The target is a DUF3331 domain-containing protein from Comamonadaceae.

Target sequence: MSKLLSINARPSDGLASLTVRDSGELYSGQLWSKCKARKSGVCDASGERYRPGAEIYRPVGNSRNRSMRILAALIDNT

Starting nanobody, numbered sequentially along its chain: DVQLQASGGGSVQAGGSLRLSCVASQNLSTSVPMGWYRQVPGSQRERVALIKGDLLIYAGSVEGRFTISRDNAKNSIYLQMNNLKPEDSAVYYCRADAGRAYWGQGTQVTVSS

Folding the sequences together gives this model.
């Protein structure tokens, strides 16, 4: 199961350092970037569905959890 | 309109604990995001903790030391703050996102070294 544990930093607009758990594996201080969803999906933190055009965060790079997506409303400080 | 009233702030020495409470004027669904924010003079408010249903999210600087919780029977959320540091000194505000943002009045937390 996927879980957002903490938001460690927001180095710039559209970037966040997150600590998440996915399938029992901990990703501490992982860099995530904001984008607009190209496809419908489900937020891995809240279980909420989203449609194309929604603002989401995804891991930067080629980690095992690179398919995780989290709605930007849960990450952004607004 | 939702009114929020925060309480439980105070002065404490480093390493100590405080528990903040925030009561809402009406019953809010657990799906309504609520949270605690803090602000030091000259800085923007920063989110410390968020609760939405079963989802709990913390700022990294407080993770492992602070715990947010909700008691819906009392229309309340809480922030248990353990192992307090001088850097935690701030005015703490509660917030609810029920169609729009609602803010409580602040409660001062002061941590002495």
């Amino acid at each position: 199961m996927s879980k957002l544990l903490s938001i460690n930093a927001r180095p710039s607009d559209g970037l966040a350092s997150l600590t998440v758990r996915d399938s029992g594996e901990l990703y501490s201080g992982q860099l995530w970037s904001k984008c607009k969803a190209r496809k419908s999906g489900v937020c891995d933190a809240s279980g909420e569905r989203y449609r194309p055009g929604a603002e989401i965060y995804r891991p930067v790079g080629n980690s095992r959890n690179r398919s995780m997506r989290i709605l930007a409303a849960l990450i952004d400080n607004t | 309109d939702v009114q929020l009233q925060a309480s439980g702030g105070g002065s404490v020495q480093a390493g100590g604990s405080l528990r903040l409470s925030c009561v809402a004027s009406q019953n809010l669904s657990t799906s309504v995001p609520m949270g605690w924010y803090r602000q030091v003079p000259g800085s923007q408010r920063e989110r410390v903790a968020l609760i939405k249903g079963d989802l709990l999210i913390y700022a990294g600087s407080v993770e492992g030391r602070f715990t947010i919780s909700r008691d819906n029977a009392k229309n309340s959320i809480y922030l248990q703050m353990n192992n307090l540091k001088p850097e935690d000194s701030a005015v703490y505000y509660c917030r609810a996102d029920a169609g729009r943002a609602y803010w409580g009045q602040g409660t001062q937390v002061t941590v002495s070294s």

All structures and changes in binding described here are computational predictions, not observations.

## Mutant 1

Q: What do Lys52Asn, Leu55Phe and Ile57Leu do to the binder's CDR2 loop?

A: Computed binding goes down sharply. In the parent sequence, Lys52 forms a salt bridge with target Glu48, Leu55 rests against target Ala45, Ser46 and Leu74, and Ile57 against target Leu4 and Ile7. The mutant has no reliable pose, so lost charge and altered shape are only possible causes.

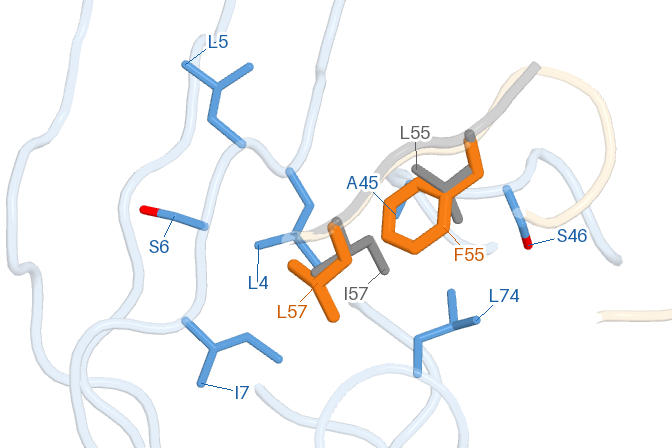
Leu55Phe and Ile57Leu near target Leu4, Ile7, Ala45 and Leu74, with old side chains gray, new ones orange and target residues blue. These views use one predicted model apiece and draw its polar contacts as dashes; only those that persist from model to model count as bonds in the text.

## Mutant 2

Q: How do the conservative CDR2 mutations Leu50Ile and Lys52Arg fare?

A: The mutant underperforms badly in silico and cannot be placed with confidence. Leu50 only grazes target Leu74, and arginine keeps the charge facing target Glu48, so the contacts offer no clear explanation.

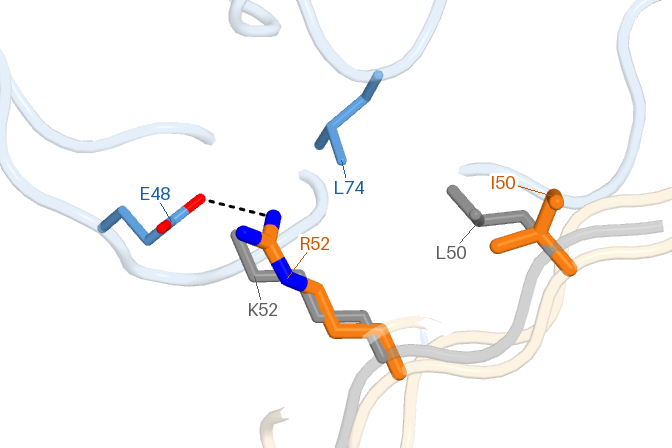
Lys52Arg and Leu50Ile beside target Glu48 and Leu74.

## Mutant 3

Q: What if Lys52Arg comes with Ile57Lys and, in CDR3, Arg95Lys?

A: This is predicted to bind much worse. Binder Arg95 hydrogen-bonds to the backbone of target Thr78, as lysine also could. No dependable pose emerges, but a charge at 57 plausibly suits target Leu4 and Ile7 poorly.

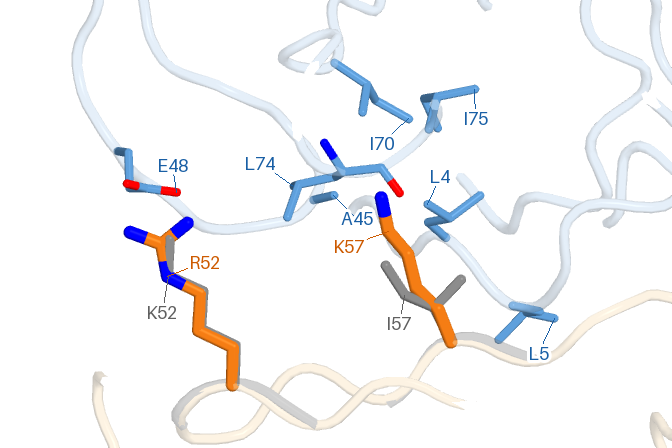
Ile57Lys and Lys52Arg near target Leu4, Leu5 and Glu48.

## Mutant 4

Q: What follows from Lys52Asp and Leu55Asp?

A: They are expected to hurt greatly, and the binding mode becomes uncertain. Binder Asp52 would probably repel target Glu48, while Asp55 would bring a charge to the largely nonpolar patch that leucine covered.

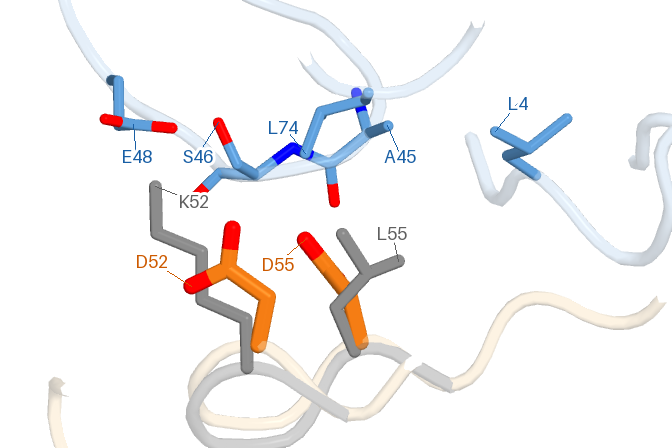
Leu55Asp and Lys52Asp near target Ala45, Ser46, Glu48 and Leu74.

## Mutant 5

Q: What happens with Leu56Phe and Tyr58Phe in CDR2?

A: Computed binding goes up a great deal, and this becomes the parent sequence. Leu56 only brushed target Leu4 and Leu5, whereas Phe56 lies against target Ser2 and forms backbone hydrogen bonds with Lys3 and Leu5. Phe58 keeps tyrosine's backbone bond to target Ile7, adds one to Leu5 and packs against Leu4.

Nearby, binder Asp54 gains a backbone bond to target Lys3, and binder Ile57 shifts from target Leu4 and Ile7 to Leu5. Together, the rings seem to help CDR2 pair with the target's first strand, as in a beta sheet.

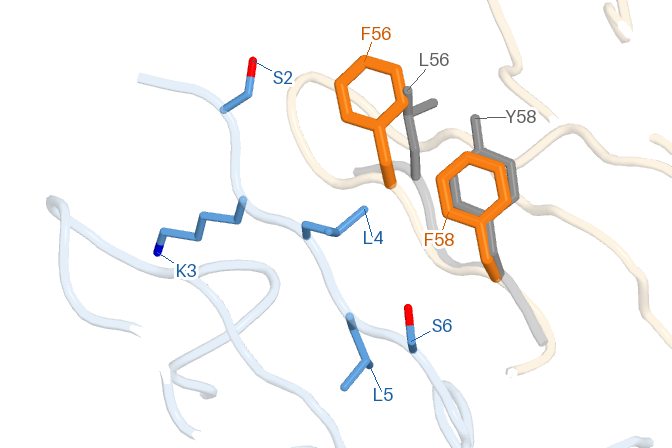
Tyr58Phe and Leu56Phe along target Ser2 to Ser6.

## Mutant 6

Q: Where do Asp54Tyr and Arg95Gln lead?

A: The mutant is predicted to bind far worse, with no trustworthy pose. Tyrosine may crowd binder position 54, which touches target Ser2 and bonds to Lys3. Glutamine is shorter than arginine and uncharged, so it may hold target Thr78 less well.

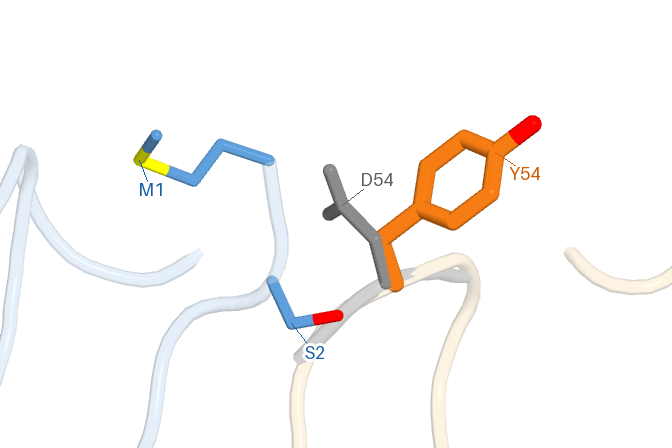
Asp54Tyr beside target Met1 and Ser2.

## Mutant 7

Q: What is the effect of Leu55Gln, Phe56Asp and Phe58Tyr?

A: Computed binding goes down steeply, and no convincing complex forms. All three mutations add polarity where the parent sequence covers target Ser2, Leu4, Ala45 and Leu74, which may undermine the strand pairing.

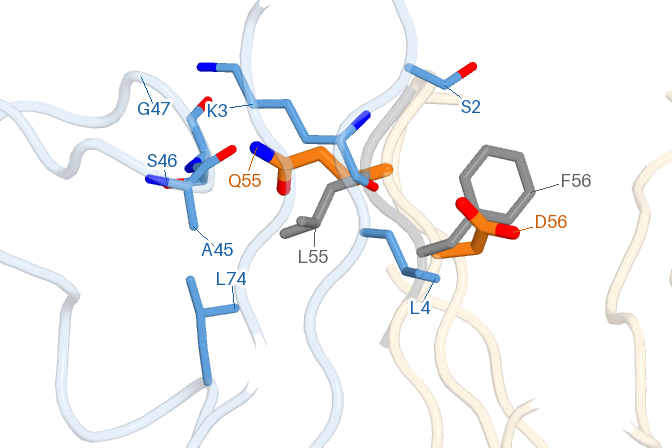
Leu55Gln and Phe56Asp near target Ser2, Lys3, Ala45 and Leu74.

## Mutant 8

Q: How do Leu55Val, Ile57Val and Arg95Lys compare?

A: The mutant outperforms the parent sequence in silico and replaces it. Both valines give up target Leu74, but Val55 keeps target Lys3, Ala45 and Ser46, and Val57 keeps Leu5 and adds Ile7. Lys95 preserves the bond to target Thr78.

In the binder's framework, Tyr37 now touches and hydrogen-bonds to target Thr78, and Arg47 bonds to the backbone of target Asp76. Valine's preference for strands may contribute, though no mutation is isolated.

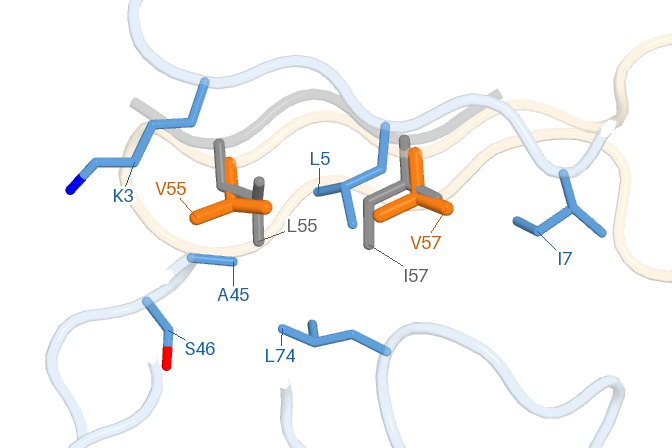
Leu55Val and Ile57Val near target Lys3, Leu5, Ile7 and Ala45.

## Mutant 9

Q: What about Asp54Ser and Ala59Leu in CDR2, with Arg100Gly in CDR3?

A: These are expected to help, and all three carry forward. Ser54 keeps the backbone bond to target Lys3 but no longer packs against Ser2. Like alanine, Leu59 only skims target Ile7, and neither residue at 100 makes a lasting contact. Binder Arg45 picks up a backbone bond to target Asn77, but the contacts explain little of the gain.

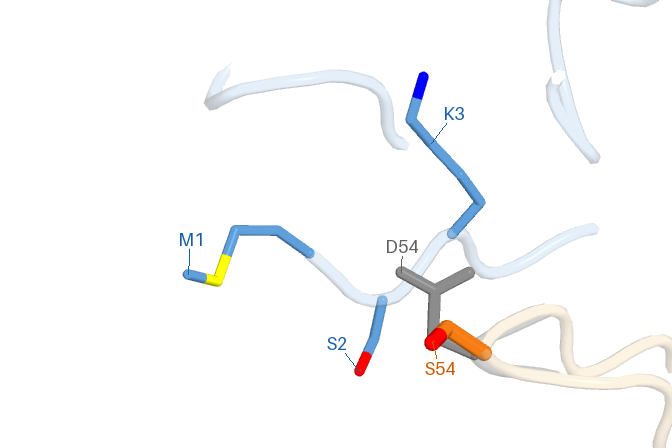
Asp54Ser beside target Met1, Ser2 and Lys3.

## Mutant 10

Q: What comes of the aromatic mutations Ser54Tyr, Phe56Trp and Lys95Tyr?

A: The mutant is predicted to bind much worse and lacks a credible pose. Larger rings at binder positions 54 and 56 might obstruct pairing with target Lys3 and Leu5, while Tyr95 removes the amine that bonded to target Thr78.

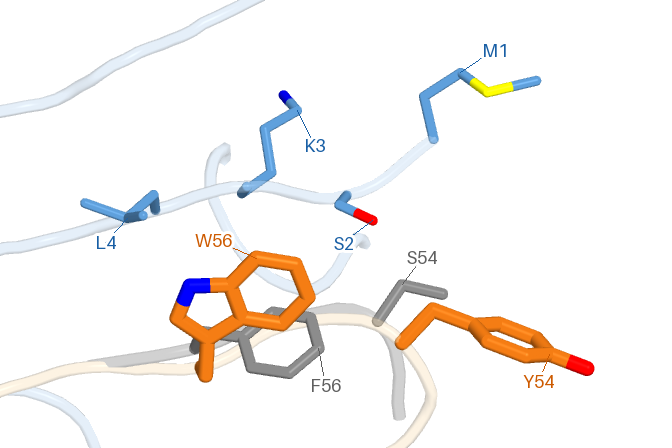
Phe56Trp and Ser54Tyr near target Met1 to Leu4.

## Mutant 11

Q: How does the binder respond to Val55Leu, Val57Gln and Phe58Leu?

A: It underperforms heavily in silico, with its placement unresolved. Leu55 was tolerated earlier, so suspicion falls on polar Gln57 facing target Leu5 and Ile7, or on losing the ring against target Leu4.

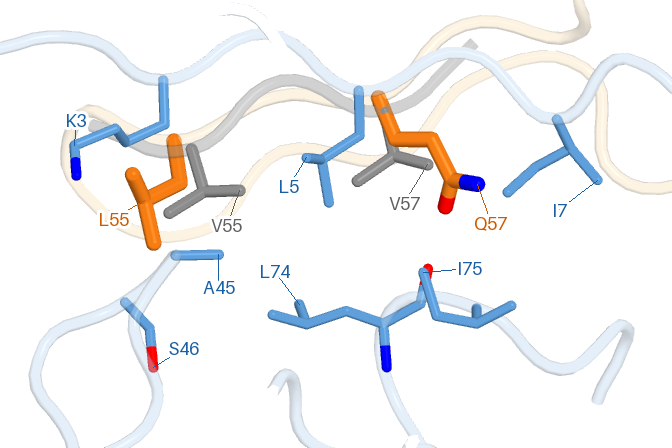
Val55Leu and Val57Gln near target Leu5, Ile7, Ala45 and Ser46.

## Mutant 12

Q: What do Leu50Val, Ser54Leu and Val57Ala bring?

A: Computed binding goes down a long way, leaving no reliable pose. Shorter side chains may lose the packing of binder Leu50 on target Leu74 and of Val57 on target Leu5 and Ile7. Leucine may also be too bulky at 54, next to target Lys3.

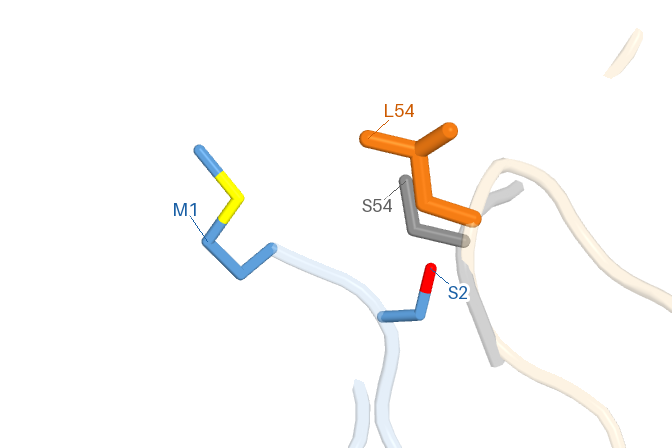
Ser54Leu beside target Met1 and Ser2.

## Mutant 13

Q: What results from Phe56Asn with Phe58Tyr?

A: The pair is expected to hurt considerably. Asn56 only grazes target Leu4, losing Ser2 and the backbone bonds to Lys3 and Leu5. Tyr58 retains just the bond to target Ile7, so the strands appear partly unzipped. Binder Arg47 also sits near the like charge of target Arg10.

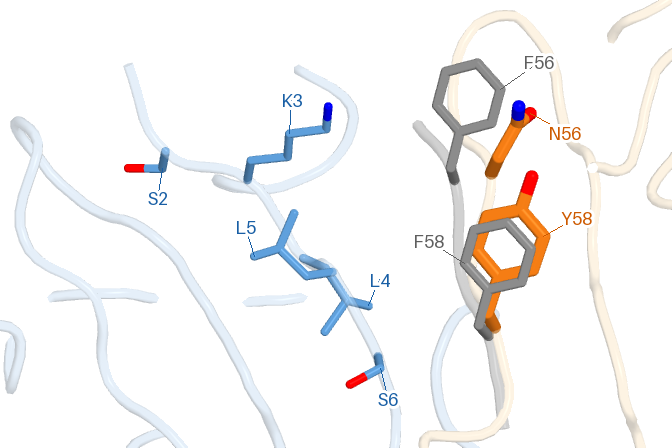
Phe58Tyr and Phe56Asn along target Ser2 to Ser6.

## Mutant 14

Q: And Phe56Thr with Phe58Tyr and Lys95Arg?

A: This mutant is predicted to bind far worse. Binder positions 56 and 58 lose their backbone bonds to target Lys3 and Leu5, even though threonine suits strands. Arg95 still bonds to target Thr78, but binder Tyr37 lets go of that residue.

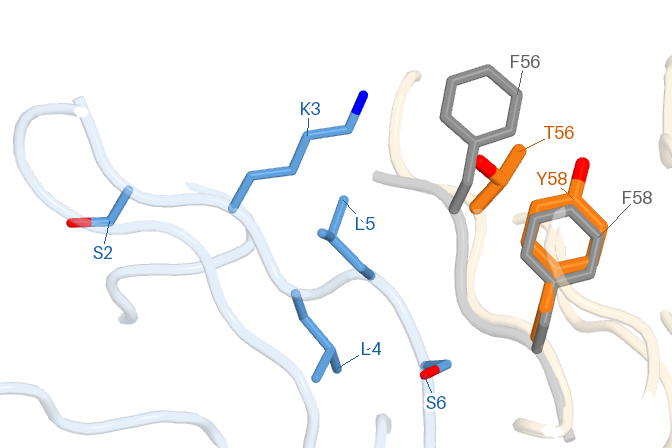
Phe58Tyr and Phe56Thr beside target Lys3, Leu4 and Leu5.

## Mutant 15

Q: How do Lys52Arg, Leu59Met and Lys95Ala turn out?

A: Computed binding goes down markedly. Arg52 keeps the salt bridge with target Glu48 and adds contact with Leu74, while Met59 remains peripheral. Ala95 cannot hydrogen-bond to target Thr78, and binder Arg47 nears target Arg10. The lost bond is a plausible cause, but every mutant with Arg52 has fared poorly too.

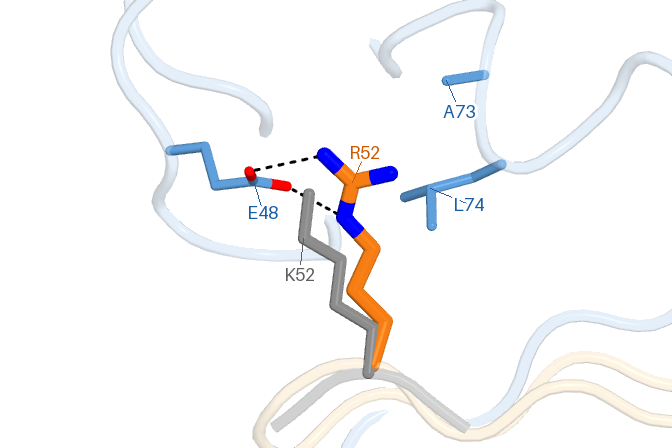
Lys52Arg beside target Glu48, Ala73 and Leu74.

## Mutant 16

Q: What do Phe56Thr and Phe58Tyr do with Lys95 retained?

A: The mutant underperforms greatly in silico, so the drop in mutant 14 does not require Lys95Arg. Thr56 hardly reaches target Leu4, Tyr58 bonds only to target Ile7, and binder Ser54 loses its bond to target Lys3. Pairing again shortens, though the two mutations' shares remain unknown.

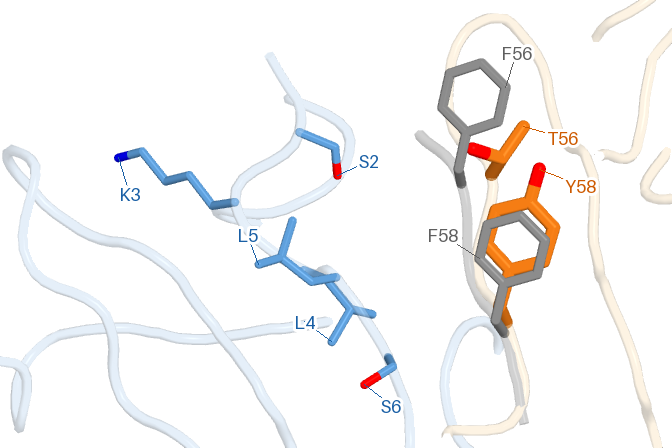
Phe58Tyr and Phe56Thr near target Ser2 to Ser6.

## What this target wants

The best design is mutant 9, which has a confidently modelled interface and is predicted to bind far better than the start. It carries Asp54Ser, Leu55Val, Leu56Phe, Ile57Val, Tyr58Phe, Ala59Leu, Arg95Lys and Arg100Gly.

Final sequence: DVQLQASGGGSVQAGGSLRLSCVASQNLSTSVPMGWYRQVPGSQRERVALIKGSVFVFLGSVEGRFTISRDNAKNSIYLQMNNLKPEDSAVYYCKADAGGAYWGQGTQVTVSS

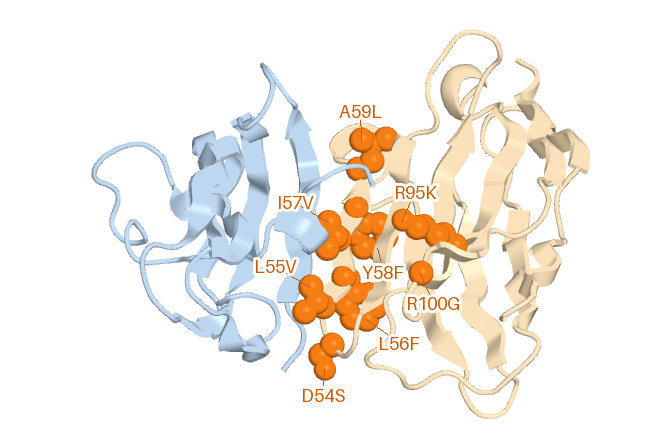
The final complex, with the target pale blue, the binder pale orange and side chains that differ from the start as orange spheres.

The predictions favor a CDR2 that pairs with the target's first strand, through backbone bonds from binder positions 54, 56, 58 and 60 to target Lys3, Leu5 and Ile7. The preferred side chains are phenylalanine at both 56 and 58, a small residue at 54, and compact nonpolar ones such as valine at 55 and 57. Beside this strand, they favor keeping binder Lys52 opposite target Glu48 and binder Leu50 against target Leu74.

The target's C-terminal end, Ala73 to Thr78, is a second anchor, held by binder Tyr37, Arg45, Arg47 and a long positive side chain at 95.

The predictions disfavor polar or charged replacements at 55 to 58, bulk at 54, replacing Lys52 and removing the charge at 95. Because every mutant combines mutations, these preferences are inferred from combinations and are less certain for any single position.